# Side-chain edits in a minibinder against an SRPBCC family protein

The target is a bacterial protein of the SRPBCC family. Its binding site combines a largely hydrophobic helical stretch with neighboring strands and loops.

Target sequence: MIVDAQVTIQAPRAAVWAAVADIEHSASMVSGILGIEIVERPAVGLTGLRRRETRDFFGKPATVEKWITEAAEGAYYRTRAESDGCVFLATMQVVDGADGTTILSTVHDSQPVNLGARLMMLPMGLLFKRVARKALRRDIRAAVEEPGRHAIH

Starting binder sequence: HLSPAEVFAMVSYFVLEQLEDPEEKKEVLAELIELAKENGFYDPNIKIEVSDKGEISVKDEGMSEEEFKQHVKENAERMKKFFIIMQL

The two are predicted to dock like this:
Amino acid sequence: MIVDAQVTIQAPRAAVWAAVADIEHSASMVSGILGIEIVERPAVGLTGLRRRETRDFFGKPATVEKWITEAAEGAYYRTRAESDGCVFLATMQVVDGADGTTILSTVHDSQPVNLGARLMMLPMGLLFKRVARKALRRDIRAAVEEPGRHAIH
Amino acid sequence: HLSPAEVFAMVSYFVLEQLEDPEEKKEVLAELIELAKENGFYDPNIKIEVSDKGEISVKDEGMSEEEFKQHVKENAERMKKFFIIMQL
Repeated sequence: MIVDAQVTIQAPRAAVWAAVADIEHSASMVSGILGIEIVERPAVGLTGLRRRETRDFFGKPATVEKWITEAAEGAYYRTRAESDGCVFLATMQVVDGADGTTILSTVHDSQPVNLGARLMMLPMGLLFKRVARKALRRDIRAAVEEPGRHAIH
Repeated sequence: HLSPAEVFAMVSYFVLEQLEDPEEKKEVLAELIELAKENGFYDPNIKIEVSDKGEISVKDEGMSEEEFKQHVKENAERMKKFFIIMQL
């Protein structure tokens, strides 16, 4: 199952990349992320970065572990997680847009390996699609375009 | 021992519970029904309905509504974790 979303951000690609590649500070950008713990940090770049992410689910925290399998500096990174007979892949990508803007896109690909995972994934995908679109438009665009509101560090 | 159609309906019930807007629930219910038909998990003997106030009801010839809701409750933490991990 593939779910994608994109947004045009009024900022140069390097600025958008710096914001989305700062994995540890994602909690200040995304309203659904309560906290991030880096479990494993590579010596160089993003590939191999493993994190434990705590998210809000309707007032209750839940924690998942995920890791970056591939990254191209200034262009994209790909994240993997596994649960309940399903492989989850997400690609975060930035490309130059018109007039000094940036197109930020995400592609989420959930691959069930059994019937039970498929029965979970298909209905959940409808809920996820609605949530993912809101997160790109409301949280990440706003944080990058108005960085002083979220990132006084 | 839930059938595949009953499992799909249970997960669908959970999805609808997460929405607040009654009109959005009705829209998503229609999408869930089409998704079930497209994937071979539709059973006409299992009916999920959303009222104008957003109340969700279920009728399954194989179990009571209370028994169905108990299955949803028993699996809620697993479904929650699955959804969170999808958000990579």

The binder has 88 residues. Its helices 1 and 2 lie mainly along the target's helical stretch, L115 to V131, while helix 3 also reaches the strands. Each step is compared with the baseline, the best design so far. All structures and effects described here come from computation and remain unverified by experiment.

## Step 1: L32→S and L88→V

This variant shows no predicted gain or loss in binding. In helix 2, L32 rests against target P123 and L126, whereas serine only grazes L126. At the binder's C-terminus, valine gives up leucine's backbone hydrogen bond to target K66 and its packing against the strands. The contacts do not explain why these losses are tolerated, and the baseline stays.

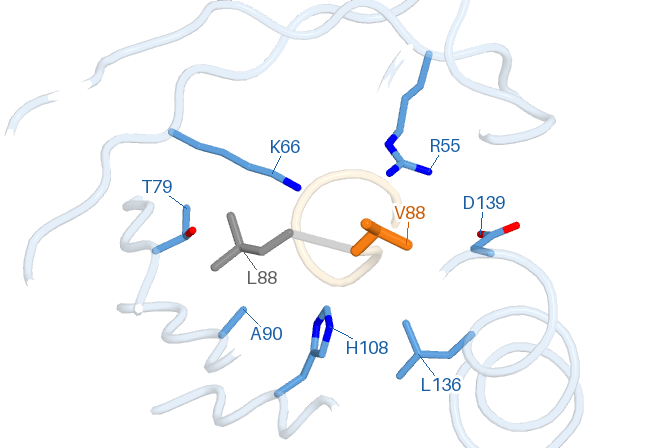
Binder L88→V, with the old side chain gray, the new one orange, and target residues including K66, T79 and H108 blue. Throughout, dashed lines are the polar contacts of just the one model drawn; only those that persist from model to model count as bonds in the text.

## Step 2: F8→M and M86→Y

With these edits, predicted affinity stays about level, so neither is kept. In helix 1, methionine retains target P123 but releases L119. In helix 3, tyrosine retains target F88 and F128 and exchanges M124 for S110. Both replacements offer substantial nonpolar surface, which may be enough here.

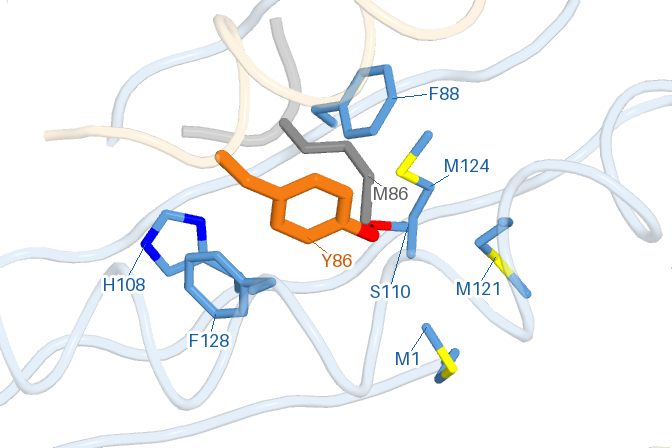
Binder M86→Y among target F88, S110, M124 and F128.

## Step 3: F83→Y and Q87→V

This pair in helix 3 can be called neutral for predicted binding and is set aside. Tyrosine keeps an aromatic ring among target F57, M124, L127 and F128, losing only V131. Valine still touches target R55 and F128, although the backbone hydrogen bond to R55 disappears. The preserved packing probably accounts for the tie.

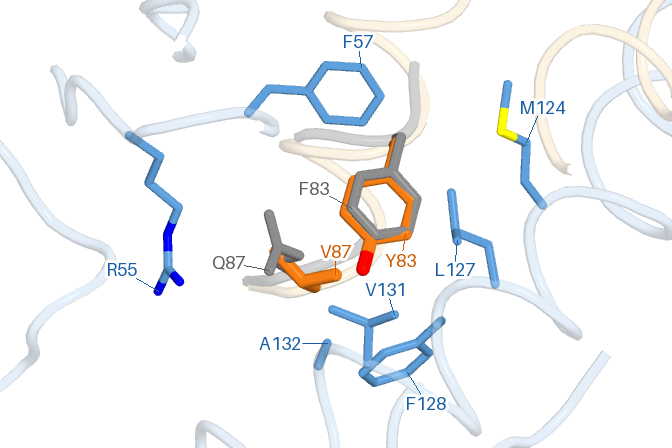
Binder F83→Y and Q87→V with target R55, F57, M124 and F128.

## Step 4: I85→H and M86→I

With this pair, computed affinity remains about where it was, and the baseline stands. Histidine keeps target V64, S83 and F88 but loses A81. Isoleucine at binder position 86 reaches only target F128, where methionine also meets F88 and M124. Helix 3 seems to tolerate some loss of packing here.

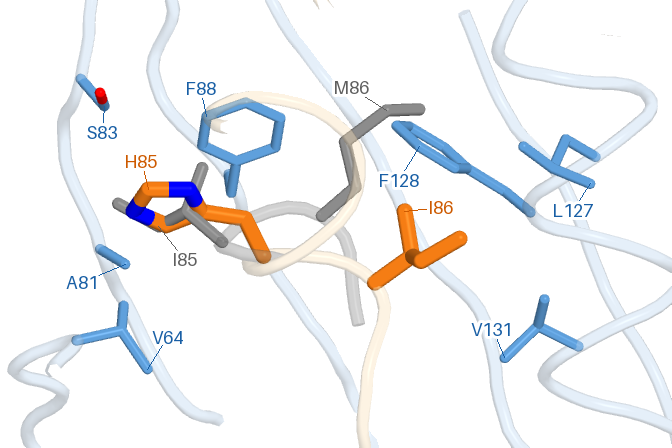
Binder I85→H and M86→I with target V64, S83, F88 and F128.

## Step 5: R78→F and Q87→S

Modeling suggests that the binder retains its affinity, and neither edit is adopted. Phenylalanine in helix 3 still touches target M120 but cannot form arginine's salt bridge to D84. With serine, the backbone hydrogen bond of binder position 87 moves from target R55 to K66. The salt bridge appears dispensable, at least in this pairing.

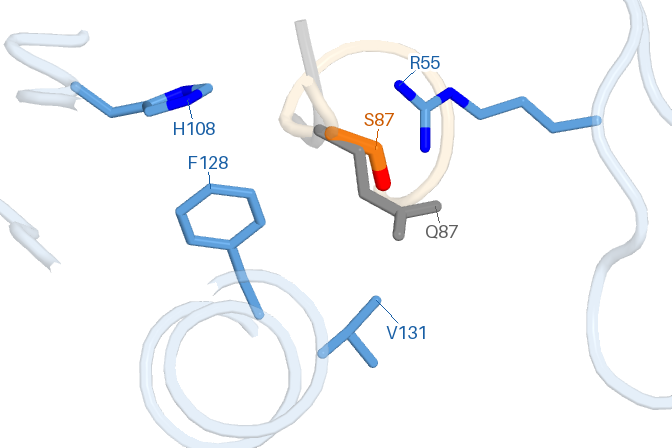
Binder Q87→S with target R55, H108, F128 and V131.

## Step 6: V7→W

The V7→W variant is expected to bind about as well as the baseline and is not kept. In helix 1, valine and tryptophan both lean on target L119. The much larger ring finds no new partner, which may be why it adds nothing.

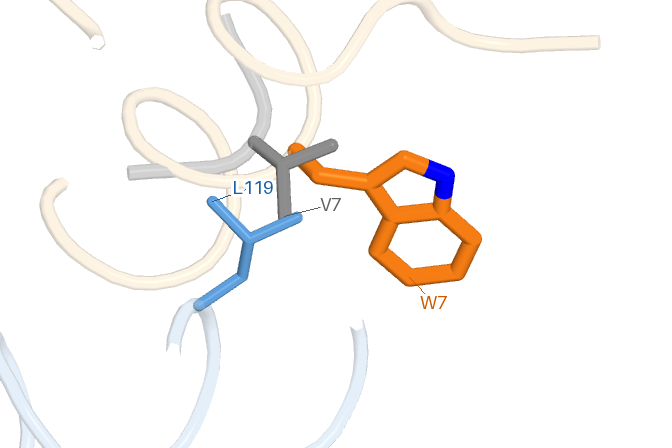
Binder V7→W beside target L119.

## Step 7: V28→Q and I85→W

After these edits, affinity is predicted to stay put, so the baseline holds. In helix 2, glutamine keeps valine's contact with target R130, adds a hydrogen bond to it and reaches L126. In helix 3, tryptophan trades target A81 for E82 while keeping V64, S83 and F88. The extra bulk and hydrogen bond bring no evident net benefit.

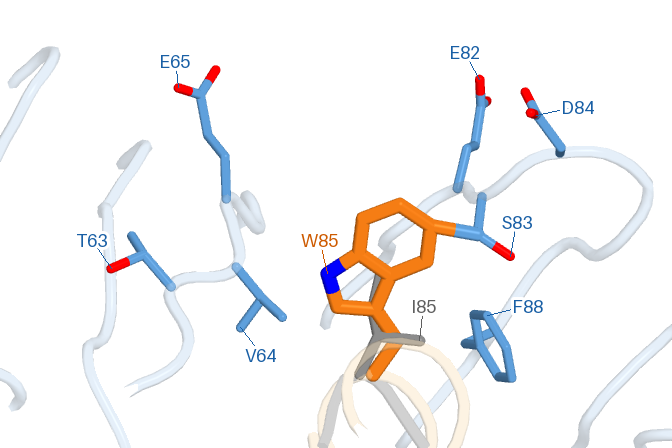
Binder I85→W with target V64, E82, S83 and F88.

## Step 8: K80→R

This edit is a winner for predicted binding and enters the baseline. Lysine in helix 3 touches target F57, and arginine extends to K60 as well, despite their like charges. Further along, binder M86 gains target M121 and G125, and binder Q87 forms a backbone hydrogen bond to target H108. The benefit may therefore come from better seating of the helix end.

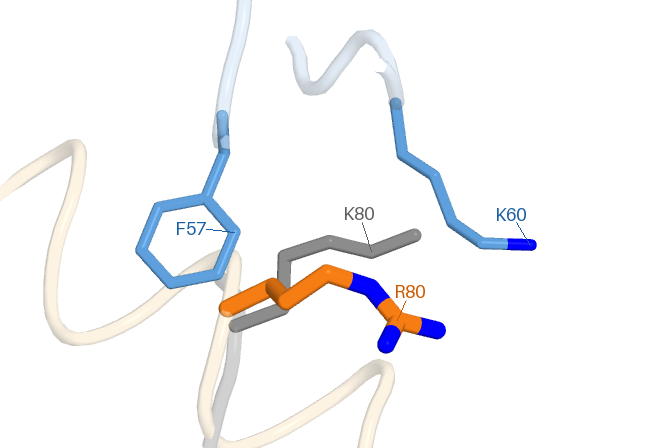
Binder K80→R with target F57 and K60.

## Step 9: V7→E

With V7→E, modeled affinity stays near that of the new baseline, and the edit is dropped. Glutamate touches target L119 as valine does, presumably through its nonpolar stem. Since tryptophan also ties, this position seems to care little about size or charge.

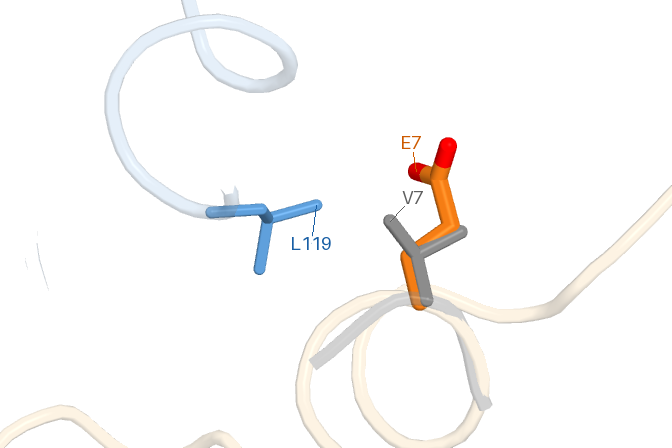
Binder V7→E beside target L119.

## Step 10: M79→V and F83→L

Modeling suggests that the binder loses affinity, so both helix 3 edits are discarded. Valine preserves methionine's contacts with target M120 and M124. Leucine gains target F58 but loses F128 and V131. Because tyrosine is tolerated at binder position 83, losing the aromatic ring is a plausible cause, although neither edit is tested alone.

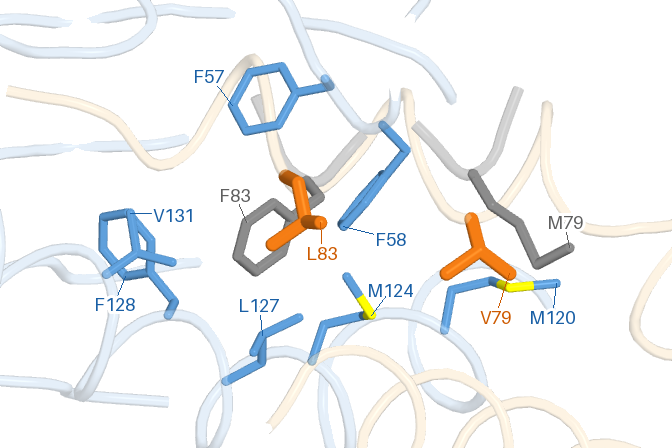
Binder M79→V and F83→L with target F57, M120, M124 and F128.

## Step 11: V28→A and I85→A

This variant is a keeper, predicted to bind better, and becomes the baseline. Binder V28 lies against target R130, whereas alanine only brushes R130 and L126. Binder I85 meets target V64 and F88, and alanine keeps just F88. Meanwhile, binder E31 gains target L126, and binder Q87 gains target R55. Smaller side chains may let their neighbors settle, but the credit belongs to the pair.

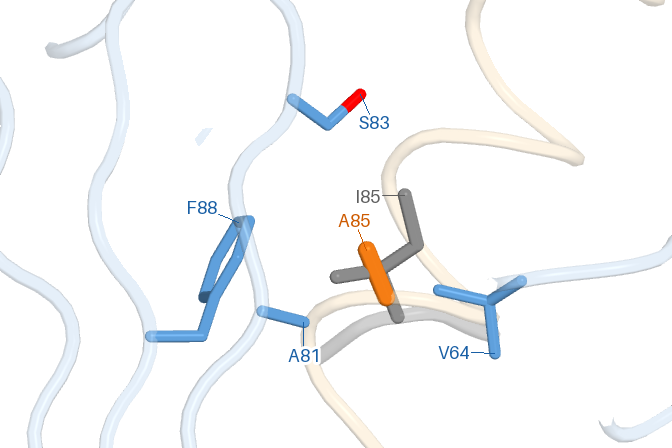
Binder I85→A with target V64, A81, S83 and F88.

## Step 12: E31→D and L88→N

With these edits, affinity is expected to increase, and both are carried forward. In helix 2, aspartate keeps the salt bridge to target R130 but leaves L126. Terminal asparagine retains the backbone hydrogen bond to target K66 and replaces part of leucine's packing with hydrogen bonds to the backbone of target T79 and F88. An amide suits available backbone groups on strands, although its own contribution is not isolated.

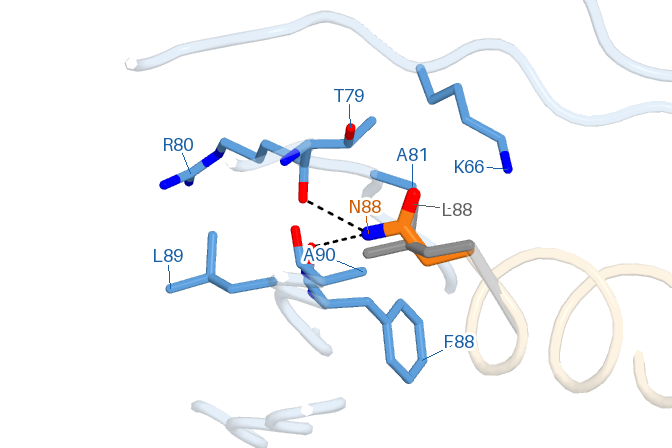
Binder L88→N with target K66, T79, F88 and A90.

## Step 13: P4→N and N88→L

This pair counts as neutral for predicted binding, so the baseline keeps P4 and N88. In helix 1, asparagine touches target L119 as proline does. Restoring the terminal leucine exchanges the hydrogen bonds to target T79 and F88 for broader packing on the strands. The terminus apparently accepts either chemistry, which cautions against crediting step 12 to asparagine alone.

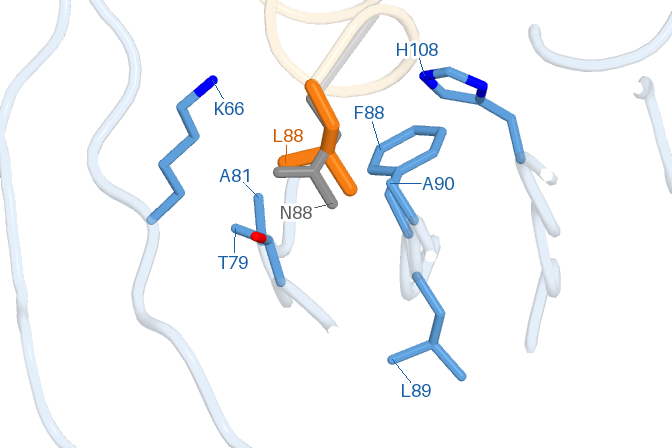
Binder N88→L with target K66, T79, F88 and A90.

## Step 14: F82→V and M86→L

With this pair, predicted affinity falls sharply, and the baseline stands. Binder F82 spans target S83, D84, C86 and F88 on one side and M120, M121 and M124 on the other; valine reaches only M120 and M124. Leucine keeps target F88, M124 and F128 but loses M1, M121 and G125. Binder position 86 tolerates other replacements on an earlier baseline, so the missing ring is the likelier cause, though both edits may contribute.

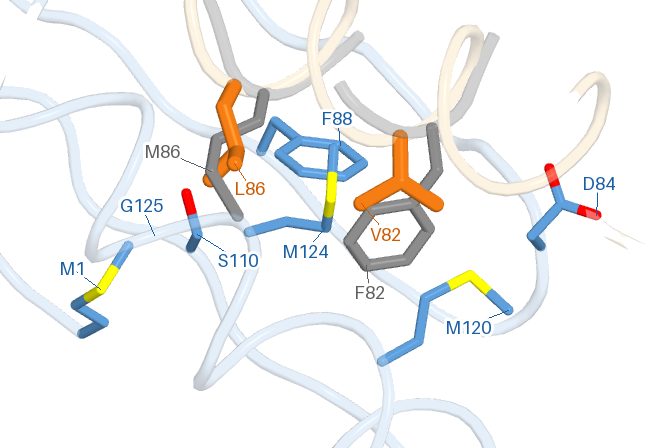
Binder F82→V and M86→L with target D84, F88, M120 and M124.

## Step 15: R80→L and A85→K

Modeling suggests a large loss of affinity, and the pair is rejected. Leucine keeps target F57 and K60 and adds A62. Lysine reaches beyond alanine's partner, target F88, to V64, A81, E82 and S83, hydrogen bonding to the E82 backbone. Size alone is an unlikely explanation, since tryptophan is tolerated here in step 7. The cost may lie in partly burying a charge, in giving up binder R80, or in both.

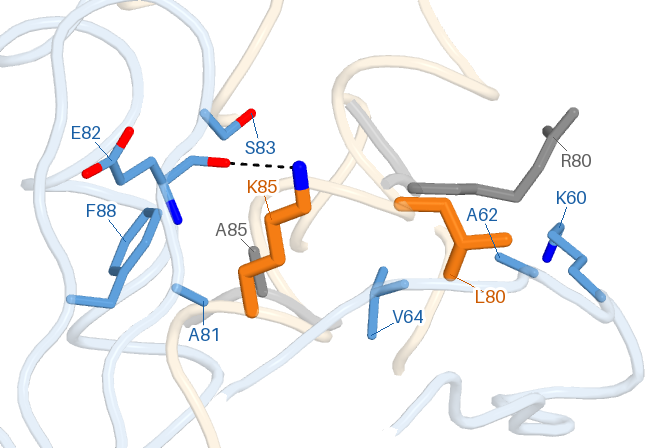
Binder R80→L and A85→K with target K60, V64, E82 and F88.

## The resulting design

The best design is the step 12 baseline, carrying V28→A, E31→D, K80→R, I85→A and L88→N. It ranks far above the start in predicted binding, and its interface is modeled with confidence.

Final sequence: HLSPAEVFAMVSYFVLEQLEDPEEKKEALADLIELAKENGFYDPNIKIEVSDKGEISVKDEGMSEEEFKQHVKENAERMRKFFIAMQN

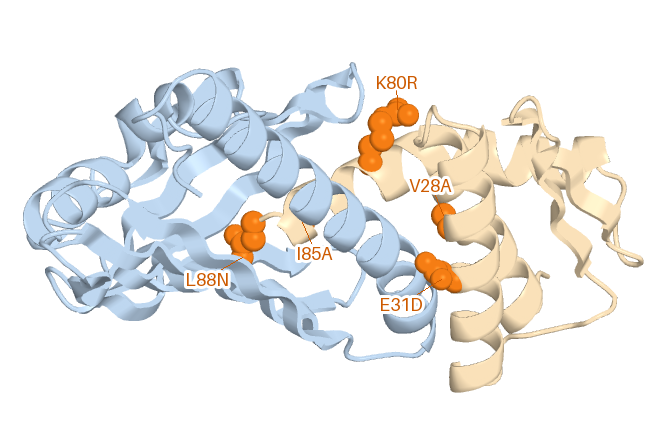
The final complex, with the target pale blue, the binder pale orange, and side chains that differ from the start as orange spheres.

## What this target wants from a binder

The predictions favor a hydrophobic interface centered on binder helix 3. Aromatic rings appear to suit binder position 82, which bridges target F88 and M124, and position 83, which lies between target F57 and F128. Binder I84 and M86 extend this surface. In helices 1 and 2, binder V11, F14, V15 and L35 add nonpolar contact, while acidic residues at 24 and 31 pair with target R130.

Arginine at binder position 80 is the one preference isolated by a single edit. Alanines at 28 and 85 are favored together, as are aspartate at 31 and asparagine at 88, although leucine also seems to serve at the terminus. Binder position 7 is permissive, and 87 accepts valine or serine in the pairs tried.

The predictions argue against replacing the rings at 82 and 83 with smaller aliphatic groups, and against lysine at 85 combined with leucine at 80. Each warning rests on paired edits. Bulk added merely to touch more of the target is not favored either, since broader contact here does not reliably improve predicted binding.